# Antibody Fv variants against a Polyangium XRE family regulator

The target was an XRE family transcriptional regulator from Polyangium, possibly a single domain of it. Its site combined aromatic and aliphatic side chains on helices with polar residues and neighbouring loops.

Target sequence: MSEHDQDHDKTPDSLPPVLSTEQADRVRRALAPVVASRGLWQMADAIGYAPMYVQAFLRGQLACTLHFATCVAHALDVDLDALVRGGGP

Starting Fv: VH: QVQLVQSGAEVKKPGASVKVSCKGSGYTFTDLTIHWVRQAPGQRLEWIGEIWFDQRVTKYNQKFKGRVTLTVDISASTAYMELSSLRSEDTAVYYCARFPLRVRRGDYKQIWGQGTLVTVSS VL: DVVMTQSPLSLPVTPGEPASISCRSSQSLLNEDGPSSLNWYLQKPGQSPQLLIYGVSRRASGVPDRFSGSGSGTDFTLKISRVEAEDVGVYYCMQLEHVPKTFGQGTKVEIK

Predicted structure:
Amino acid sequence: MSEHDQDHDKTPDSLPPVLSTEQADRVRRALAPVVASRGLWQMADAIGYAPMYVQAFLRGQLACTLHFATCVAHALDVDLDALVRGGGP
Amino acid sequence: QVQLVQSGAEVKKPGASVKVSCKGSGYTFTDLTIHWVRQAPGQRLEWIGEIWFDQRVTKYNQKFKGRVTLTVDISASTAYMELSSLRSEDTAVYYCARFPLRVRRGDYKQIWGQGTLVTVSS
Amino acid sequence: DVVMTQSPLSLPVTPGEPASISCRSSQSLLNEDGPSSLNWYLQKPGQSPQLLIYGVSRRASGVPDRFSGSGSGTDFTLKISRVEAEDVGVYYCMQLEHVPKTFGQGTKVEIK
Repeated sequence: MSEHDQDHDKTPDSLPPVLSTEQADRVRRALAPVVASRGLWQMADAIGYAPMYVQAFLRGQLACTLHFATCVAHALDVDLDALVRGGGP
Repeated sequence: QVQLVQSGAEVKKPGASVKVSCKGSGYTFTDLTIHWVRQAPGQRLEWIGEIWFDQRVTKYNQKFKGRVTLTVDISASTAYMELSSLRSEDTAVYYCARFPLRVRRGDYKQIWGQGTLVTVSS
Repeated sequence: DVVMTQSPLSLPVTPGEPASISCRSSQSLLNEDGPSSLNWYLQKPGQSPQLLIYGVSRRASGVPDRFSGSGSGTDFTLKISRVEAEDVGVYYCMQLEHVPKTFGQGTKVEIK
């Protein structure tokens, strides 16, 4: 709800904040093997996004929003910064 | 209460365009996908396309390529479907439907608009 | 396009009896990521469609447990363990695995 953030302006042509293509790929690479081993529907439930959304993201069809990456990090029990930057804490 | 309210019935001549609105209430508009589906009299449901609000990604049924445009006005919580170059076979009830992008564990629900009858006749 | 074929197209039932509806796809809906994106809808007379089952077998919020879905690949089934008067209407399967997303012809369930 907080609308201090310019990225969440509700007027036309405002988009939610997204990660770079490289950061999105790092999230995808971290998430894909866990989805393969635990299943899409279990991981979608853990992330809190619809299975169709998680699937589209894994297939490279969606940008990675900051919120989605945060939810993925929580579901994987890893630090967000480590997840998106590919480095340690 | 979460609802989708569509614009009223339209009567059009062949070759015209129609723009159906789908206004949402009772939810955060940015966390969903709006699908458009039509049903001609006595026929099955037919998917027209979808728009993903957080991505501004639109997917279309190629059957409608070049004739359909899906847009959104986030500040008005309203989605639109415009269909041009209307033909008699476009006579149908047009539905919008909200598919949530974010789901609380185990609580998946879709909301459908009431439908908009578009009649195309000469 | 993936053609979805439902059987039967008309299903008269006696209240309290089971009902079973088949849905077959012209292409495999197997999904390496998880269950197929295959949904079931009920359109009651004069109403918009409403979701019953998503992902082959998961009930949508608020849907009674007398509704169940199953299947894999190209063959899918919706079962109603005991039909109630409020269950009348047209049932549709929908595949969301391939674009364009497509529906079956519908199965009209009515009380005989």

All structures and mutational effects were computed, and none was measured experimentally. Numbering is sequential along each chain. Binder residues are marked VH or VL, and unmarked residues belong to the target.

## 1. Mutant at VL 33

This mutant had tyrosine in place of VL Asp33, which had formed a backbone hydrogen bond with Leu40 and a salt bridge with Arg59. Predicted affinity rose sharply, and it became the running best.

The tyrosine lay against Leu58 and Arg59 and hydrogen-bonded to the Leu58 backbone, while VL Glu32 took over the salt bridge. A ring probably suited this partly hydrophobic patch better than a carboxylate.

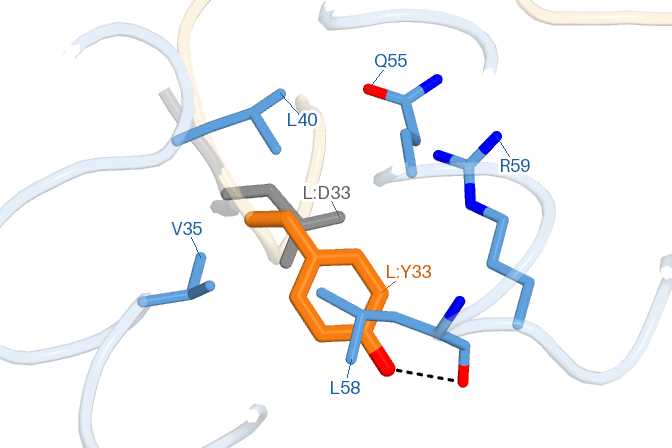
Tyrosine (orange) in place of VL Asp33 (gray), with target Val35, Leu40, Gln55, Leu58 and Arg59 in blue. Dashes in these pictures mark polar contacts in a single prediction; the text counts only contacts that most of the models share.

## 2. Mutant at VH 55 and 103

Histidine went in place of VH Gln55, which had hydrogen-bonded to Tyr53 and the Ala63 backbone, and alanine in place of VH Val103, which had touched Gly48 and Ala50. The pair was predicted to be damaging and was dropped.

Histidine made neither hydrogen bond, and alanine kept the backbone bond to Gly48 but lost Ala50. Either loss could have been responsible.

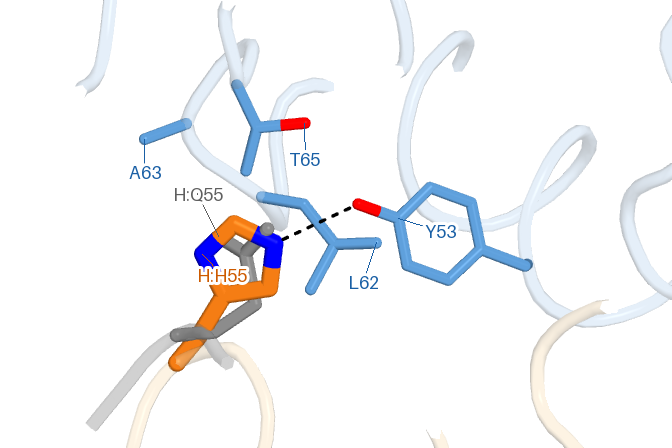
Histidine in place of VH Gln55, with Tyr53, Leu62 and Ala63.

## 3. Mutant at VH 53 and VL 37

Valine stood in place of VH Phe53 and phenylalanine in place of VL Ser37. The originals had only grazed Leu15 and Gln55, respectively. Predicted affinity rose, and both mutations were carried forward.

Valine remained peripheral, whereas phenylalanine met Leu40, Trp41, Pro51, Met52 and Gln55. Filling this largely nonpolar space was the likely benefit, although neither mutation was tested alone.

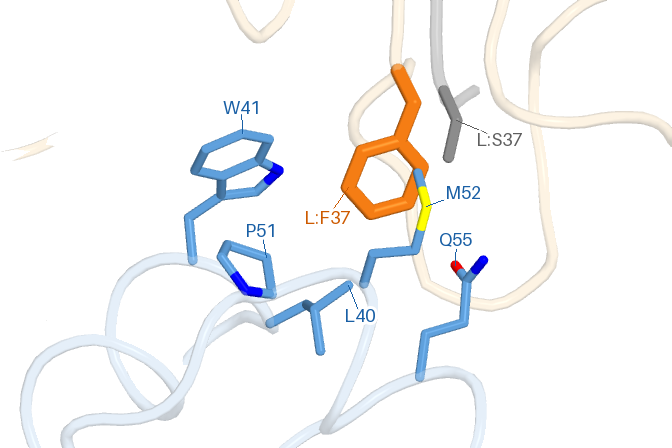
Phenylalanine in place of VL Ser37, with Leu40, Trp41, Pro51, Met52 and Gln55.

## 4. Mutant at VH 101 and 104

Isoleucine went in place of VH Leu101, which had contacted Tyr49, Ala50 and Tyr53, and serine in place of VH Arg104, which had brushed Met1. Predicted affinity held level, leaving the running best unchanged.

Isoleucine preserved the leucine's contacts, suggesting room for different aliphatic shapes. Serine found no stable partner, and VH Val103 lost Ala50.

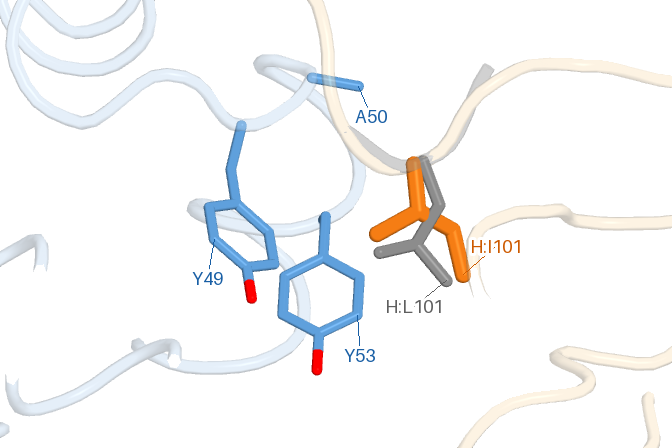
Isoleucine in place of VH Leu101, with Tyr49, Ala50 and Tyr53.

## 5. Mutant at VL 33

The sole mutation was glutamate in place of VL Tyr33, which by then rested against Val35, Leu40, Gln55 and Leu58. Predicted affinity fell, so tyrosine stayed.

Glutamate contacted only Leu40, and VL Glu32 lost its salt bridge to Arg59. The backbone bond seen with aspartate returned but apparently could not compensate for the ring's hydrophobic coverage.

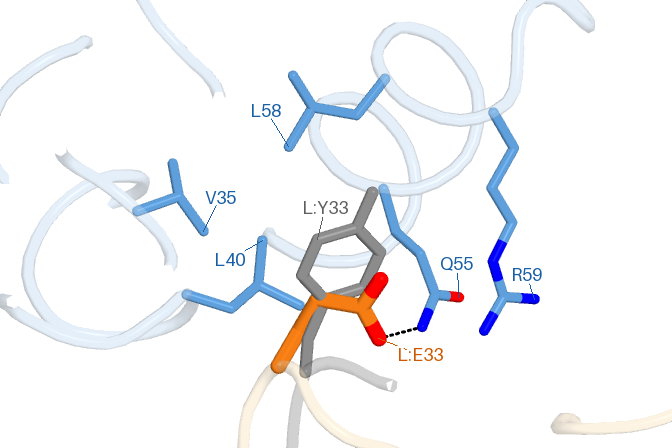
Glutamate in place of VL Tyr33, with Val35, Leu40, Gln55, Leu58 and Arg59.

## 6. Mutant at VL 31

Valine was put in place of VL Asn31, a hydrogen-bond partner of Gln55. It was predicted to be tolerated but was not adopted.

That bond and the VL Glu32 salt bridge disappeared, while VL Tyr33 traded Gln55 and Leu58 for Ala36 and Gly39. The polar links may have been dispensable, or offset by the new contacts.

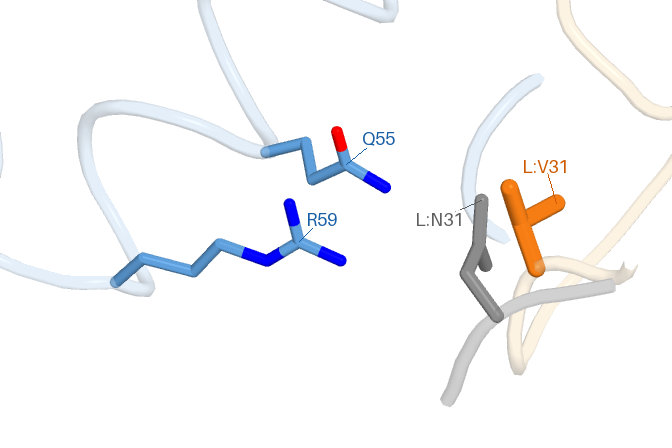
Valine in place of VL Asn31, with Gln55 and Arg59.

## 7. Mutant at VH 26 and 27

This mutant carried alanine in place of VH Gly26, whose backbone had hydrogen-bonded to Asp9, and glycine in place of VH Tyr27, which had skimmed the same residue. With predicted affinity essentially unchanged, the running best stood.

Neither replacement engaged the target consistently, which suggested that Asp9 contributed little.

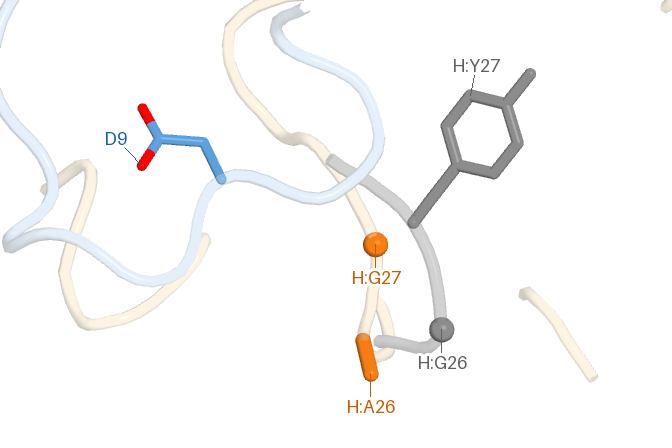
Alanine in place of VH Gly26 and glycine in place of VH Tyr27, with Asp9.

## 8. Mutant at VH 26 and VL 55

Histidine in place of VH Gly26, the partner of Asp9, was combined with isoleucine in place of VL Gly55, which had scarcely reached Trp41. The pair was predicted to be neutral and was set aside.

Histidine had no lasting contact. Isoleucine reached Trp41 and Pro51, but VL Phe37 lost Leu40 and Trp41, so these side chains may have competed for one surface.

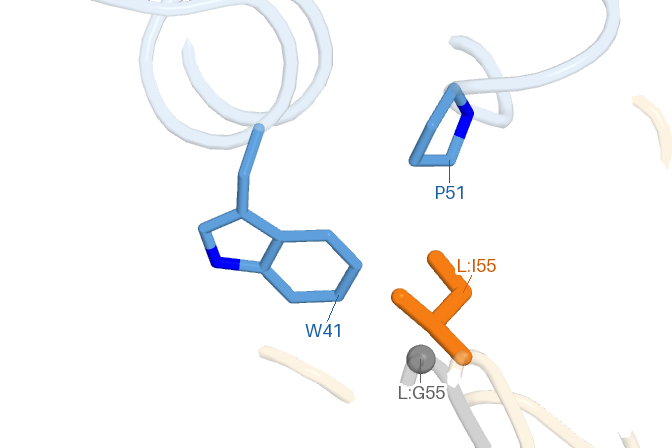
Isoleucine in place of VL Gly55, with Trp41 and Pro51.

## 9. Mutant at VH 57 and VL 31

Tryptophan went in place of VH Val57, which had touched Leu62, and tyrosine in place of VL Asn31, which had hydrogen-bonded to Gln55. Predicted affinity fell, and neither was kept.

Both retained those partners, with tryptophan adding Gln61 and tyrosine Leu40. However, VH Asp54 lost Tyr53, including its hydrogen bond, and VH Thr30 lost Pro16. The added bulk may have unsettled the VH contacts.

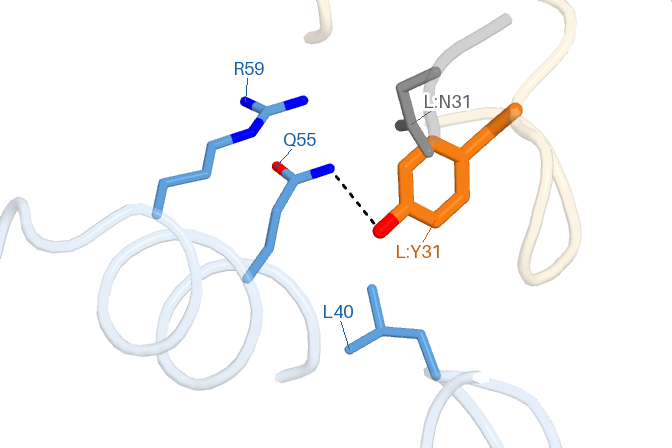
Tyrosine in place of VL Asn31, with Leu40, Gln55 and Arg59.

## 10. Mutant at VH 102 and VL 33

Leucine stood in place of VH Arg102, which had touched Tyr49 and hydrogen-bonded to His67, and valine in place of VL Tyr33, which had spanned Val35, Leu40, Gln55 and Leu58. Predicted to be damaging, the mutant was discarded.

Leucine kept both neighbours without the hydrogen bond. Valine fell short of Gln55 and Leu58, and the VL Glu32 salt bridge was lost. Removing the ring plausibly hurt, as in mutant 5, but leucine may have contributed.

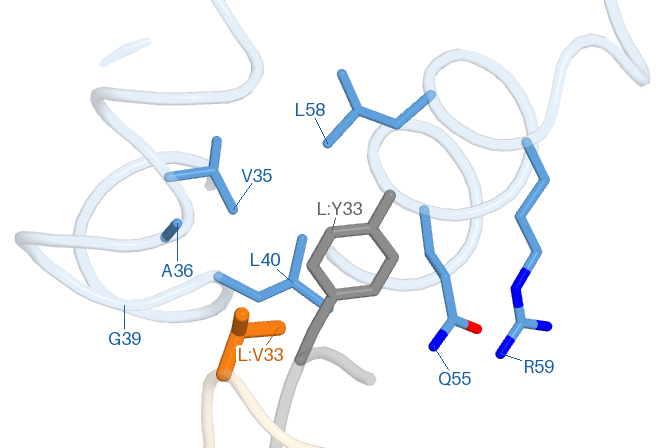
Valine in place of VL Tyr33, with Val35, Leu40, Gln55 and Leu58.

## 11. Mutant at VL 35 and 96

The mutations were methionine in place of VL Pro35, which had leaned on Trp41, and tryptophan in place of VL Leu96, which had met Met52. Predicted affinity fell, and the running best remained.

Both contacts survived and methionine added Leu40, while VH Thr30 lost Pro16. These small shifts did not clearly explain the result.

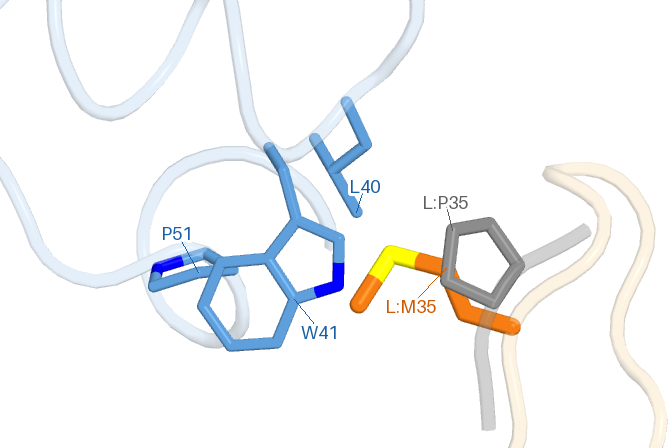
Methionine in place of VL Pro35, with Leu40, Trp41 and Pro51.

## 12. Mutant at VH 101 and VL 35

Valine went in place of VH Leu101, which had contacted Tyr49, Ala50 and Tyr53, and aspartate in place of VL Pro35, beside Trp41. The combination was predicted to be advantageous and became the running best.

Each kept its predecessor's partners. Framework residue VH Ile74 gained Asp13, while VL Tyr33 lost Gln55 and Leu58. The contacts left the gain unexplained, and neither mutation could be credited alone.

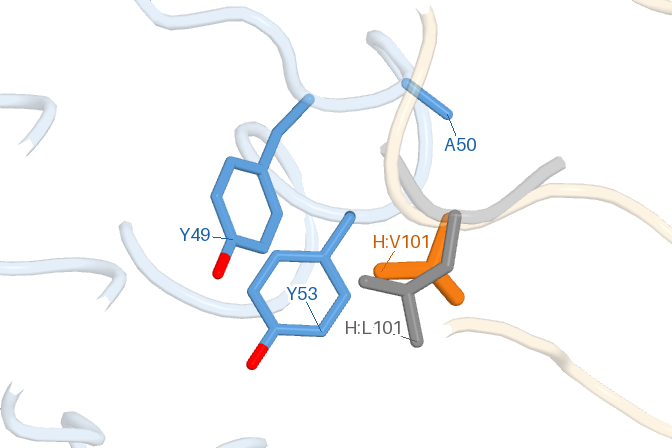
Valine in place of VH Leu101, with Tyr49, Ala50 and Tyr53.

## 13. Mutant at VH 56

Tyrosine was put in place of VH Arg56, which had lain against Leu15. Predicted affinity hardly moved, so arginine stayed.

The ring met Pro12 instead, probably an even exchange of nonpolar contacts along one loop.

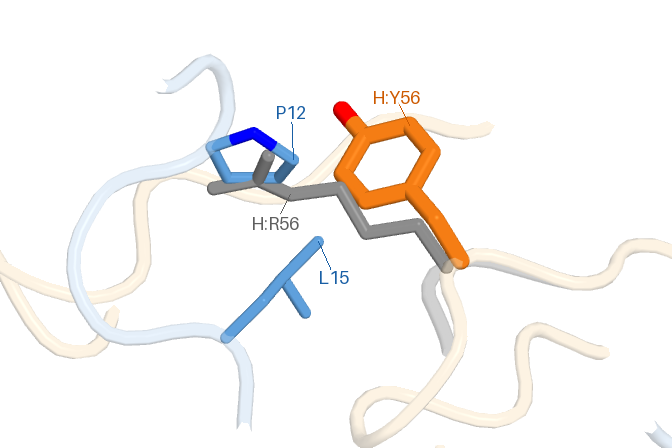
Tyrosine in place of VH Arg56, with Pro12 and Leu15.

## 14. Mutant at VH 54 and 108

Phenylalanine stood in place of VH Asp54, which had touched Pro16 and hydrogen-bonded to Tyr53, and leucine in place of VH Tyr108, which had covered Trp41, Ala50 and Pro51. The pair was predicted to be tolerated but was not retained.

Phenylalanine met Pro16 and Thr65, and leucine only grazed Trp41. Burial of the new ring may have offset the losses.

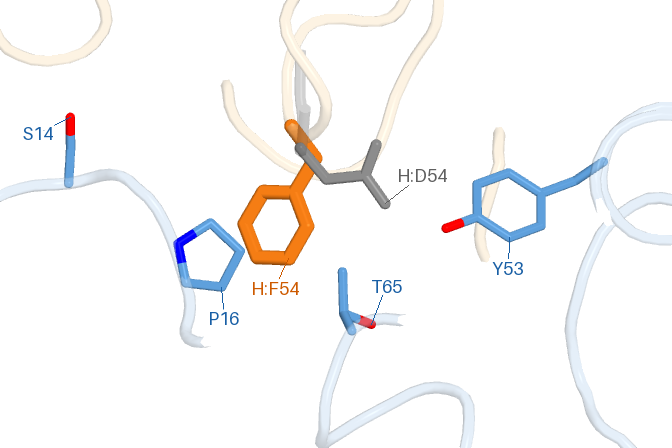
Phenylalanine in place of VH Asp54, with Pro16, Tyr53 and Thr65.

## 15. Mutant at VH 100 and 102

Alanine went in place of VH Pro100, in marginal contact with Ala50, and tyrosine in place of VH Arg102, the partner of Tyr49 and His67. Predicted affinity was about the same, and the running best stood.

Alanine stayed marginal. Tyrosine lay along Gly48, Tyr49 and His67 without the hydrogen bond, suggesting that this bond was replaceable.

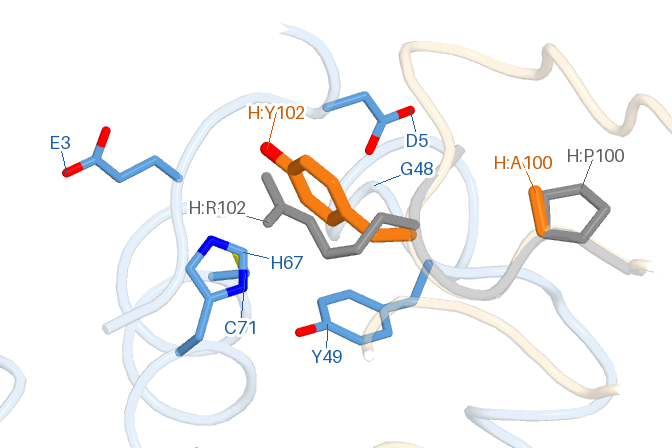
Alanine in place of VH Pro100 and tyrosine in place of VH Arg102, with Gly48, Tyr49 and His67.

## 16. Mutant at VH 29 and 105

This mutant had histidine in place of VH Phe29 and lysine in place of VH Arg105. Neither original held a persistent contact in the running best. The mutations were predicted to be neutral and were left out.

Histidine stayed clear of the target, while lysine reached Asp45, perhaps too exposed a contact to matter.

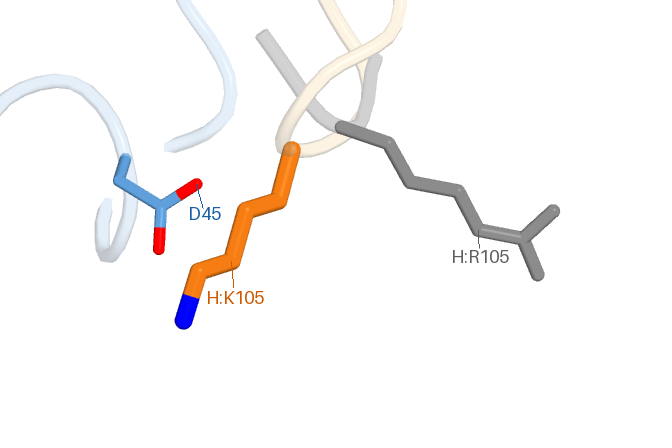
Lysine in place of VH Arg105, with Asp45.

## Overall best design

Mutant 12 was the best, with predicted affinity far above the start and a confidently modelled interface. Its mutations gave VH Val53, VH Val101, VL Tyr33, VL Asp35 and VL Phe37.

Final Fv: VH: QVQLVQSGAEVKKPGASVKVSCKGSGYTFTDLTIHWVRQAPGQRLEWIGEIWVDQRVTKYNQKFKGRVTLTVDISASTAYMELSSLRSEDTAVYYCARFPVRVRRGDYKQIWGQGTLVTVSS VL: DVVMTQSPLSLPVTPGEPASISCRSSQSLLNEYGDSFLNWYLQKPGQSPQLLIYGVSRRASGVPDRFSGSGSGTDFTLKISRVEAEDVGVYYCMQLEHVPKTFGQGTKVEIK

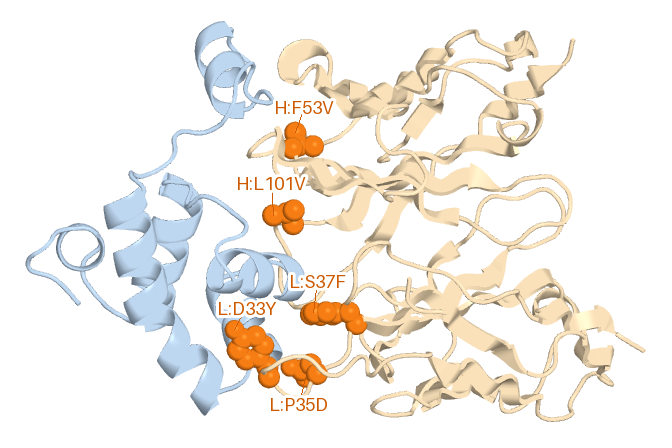
The final complex, with the target pale blue, the binder pale orange and side chains differing from the start as orange spheres.

## What the predictions favored

The predictions favored aromatic side chains in CDR-L1: most clearly tyrosine at VL 33, beside Val35 and Leu40, and probably phenylalanine at VL 37, against Trp41, Pro51 and Met52. Nearby, VL Glu32 and VL Glu97 paired with Arg59.

The favored design also set VH Trp52 against Met52, Tyr53 and Leu62, with VH Gln55 hydrogen-bonding to Tyr53 and Ala63. Aliphatic residues at VH 101 and 103 made backbone bonds to Ala50 and Gly48, and VH 102 accepted arginine or tyrosine against His67. Peripheral changes at VH 26, 27, 29, 56, 104 and 105 brought no predicted gain.

The predictions argued against an acid at VL 33. Paired mutations gave less certain warnings against shrinking that residue, giving up the VH Gln55 hydrogen bonds, or adding bulk at VH 57 with VL 31, or at VL 35 with VL 96.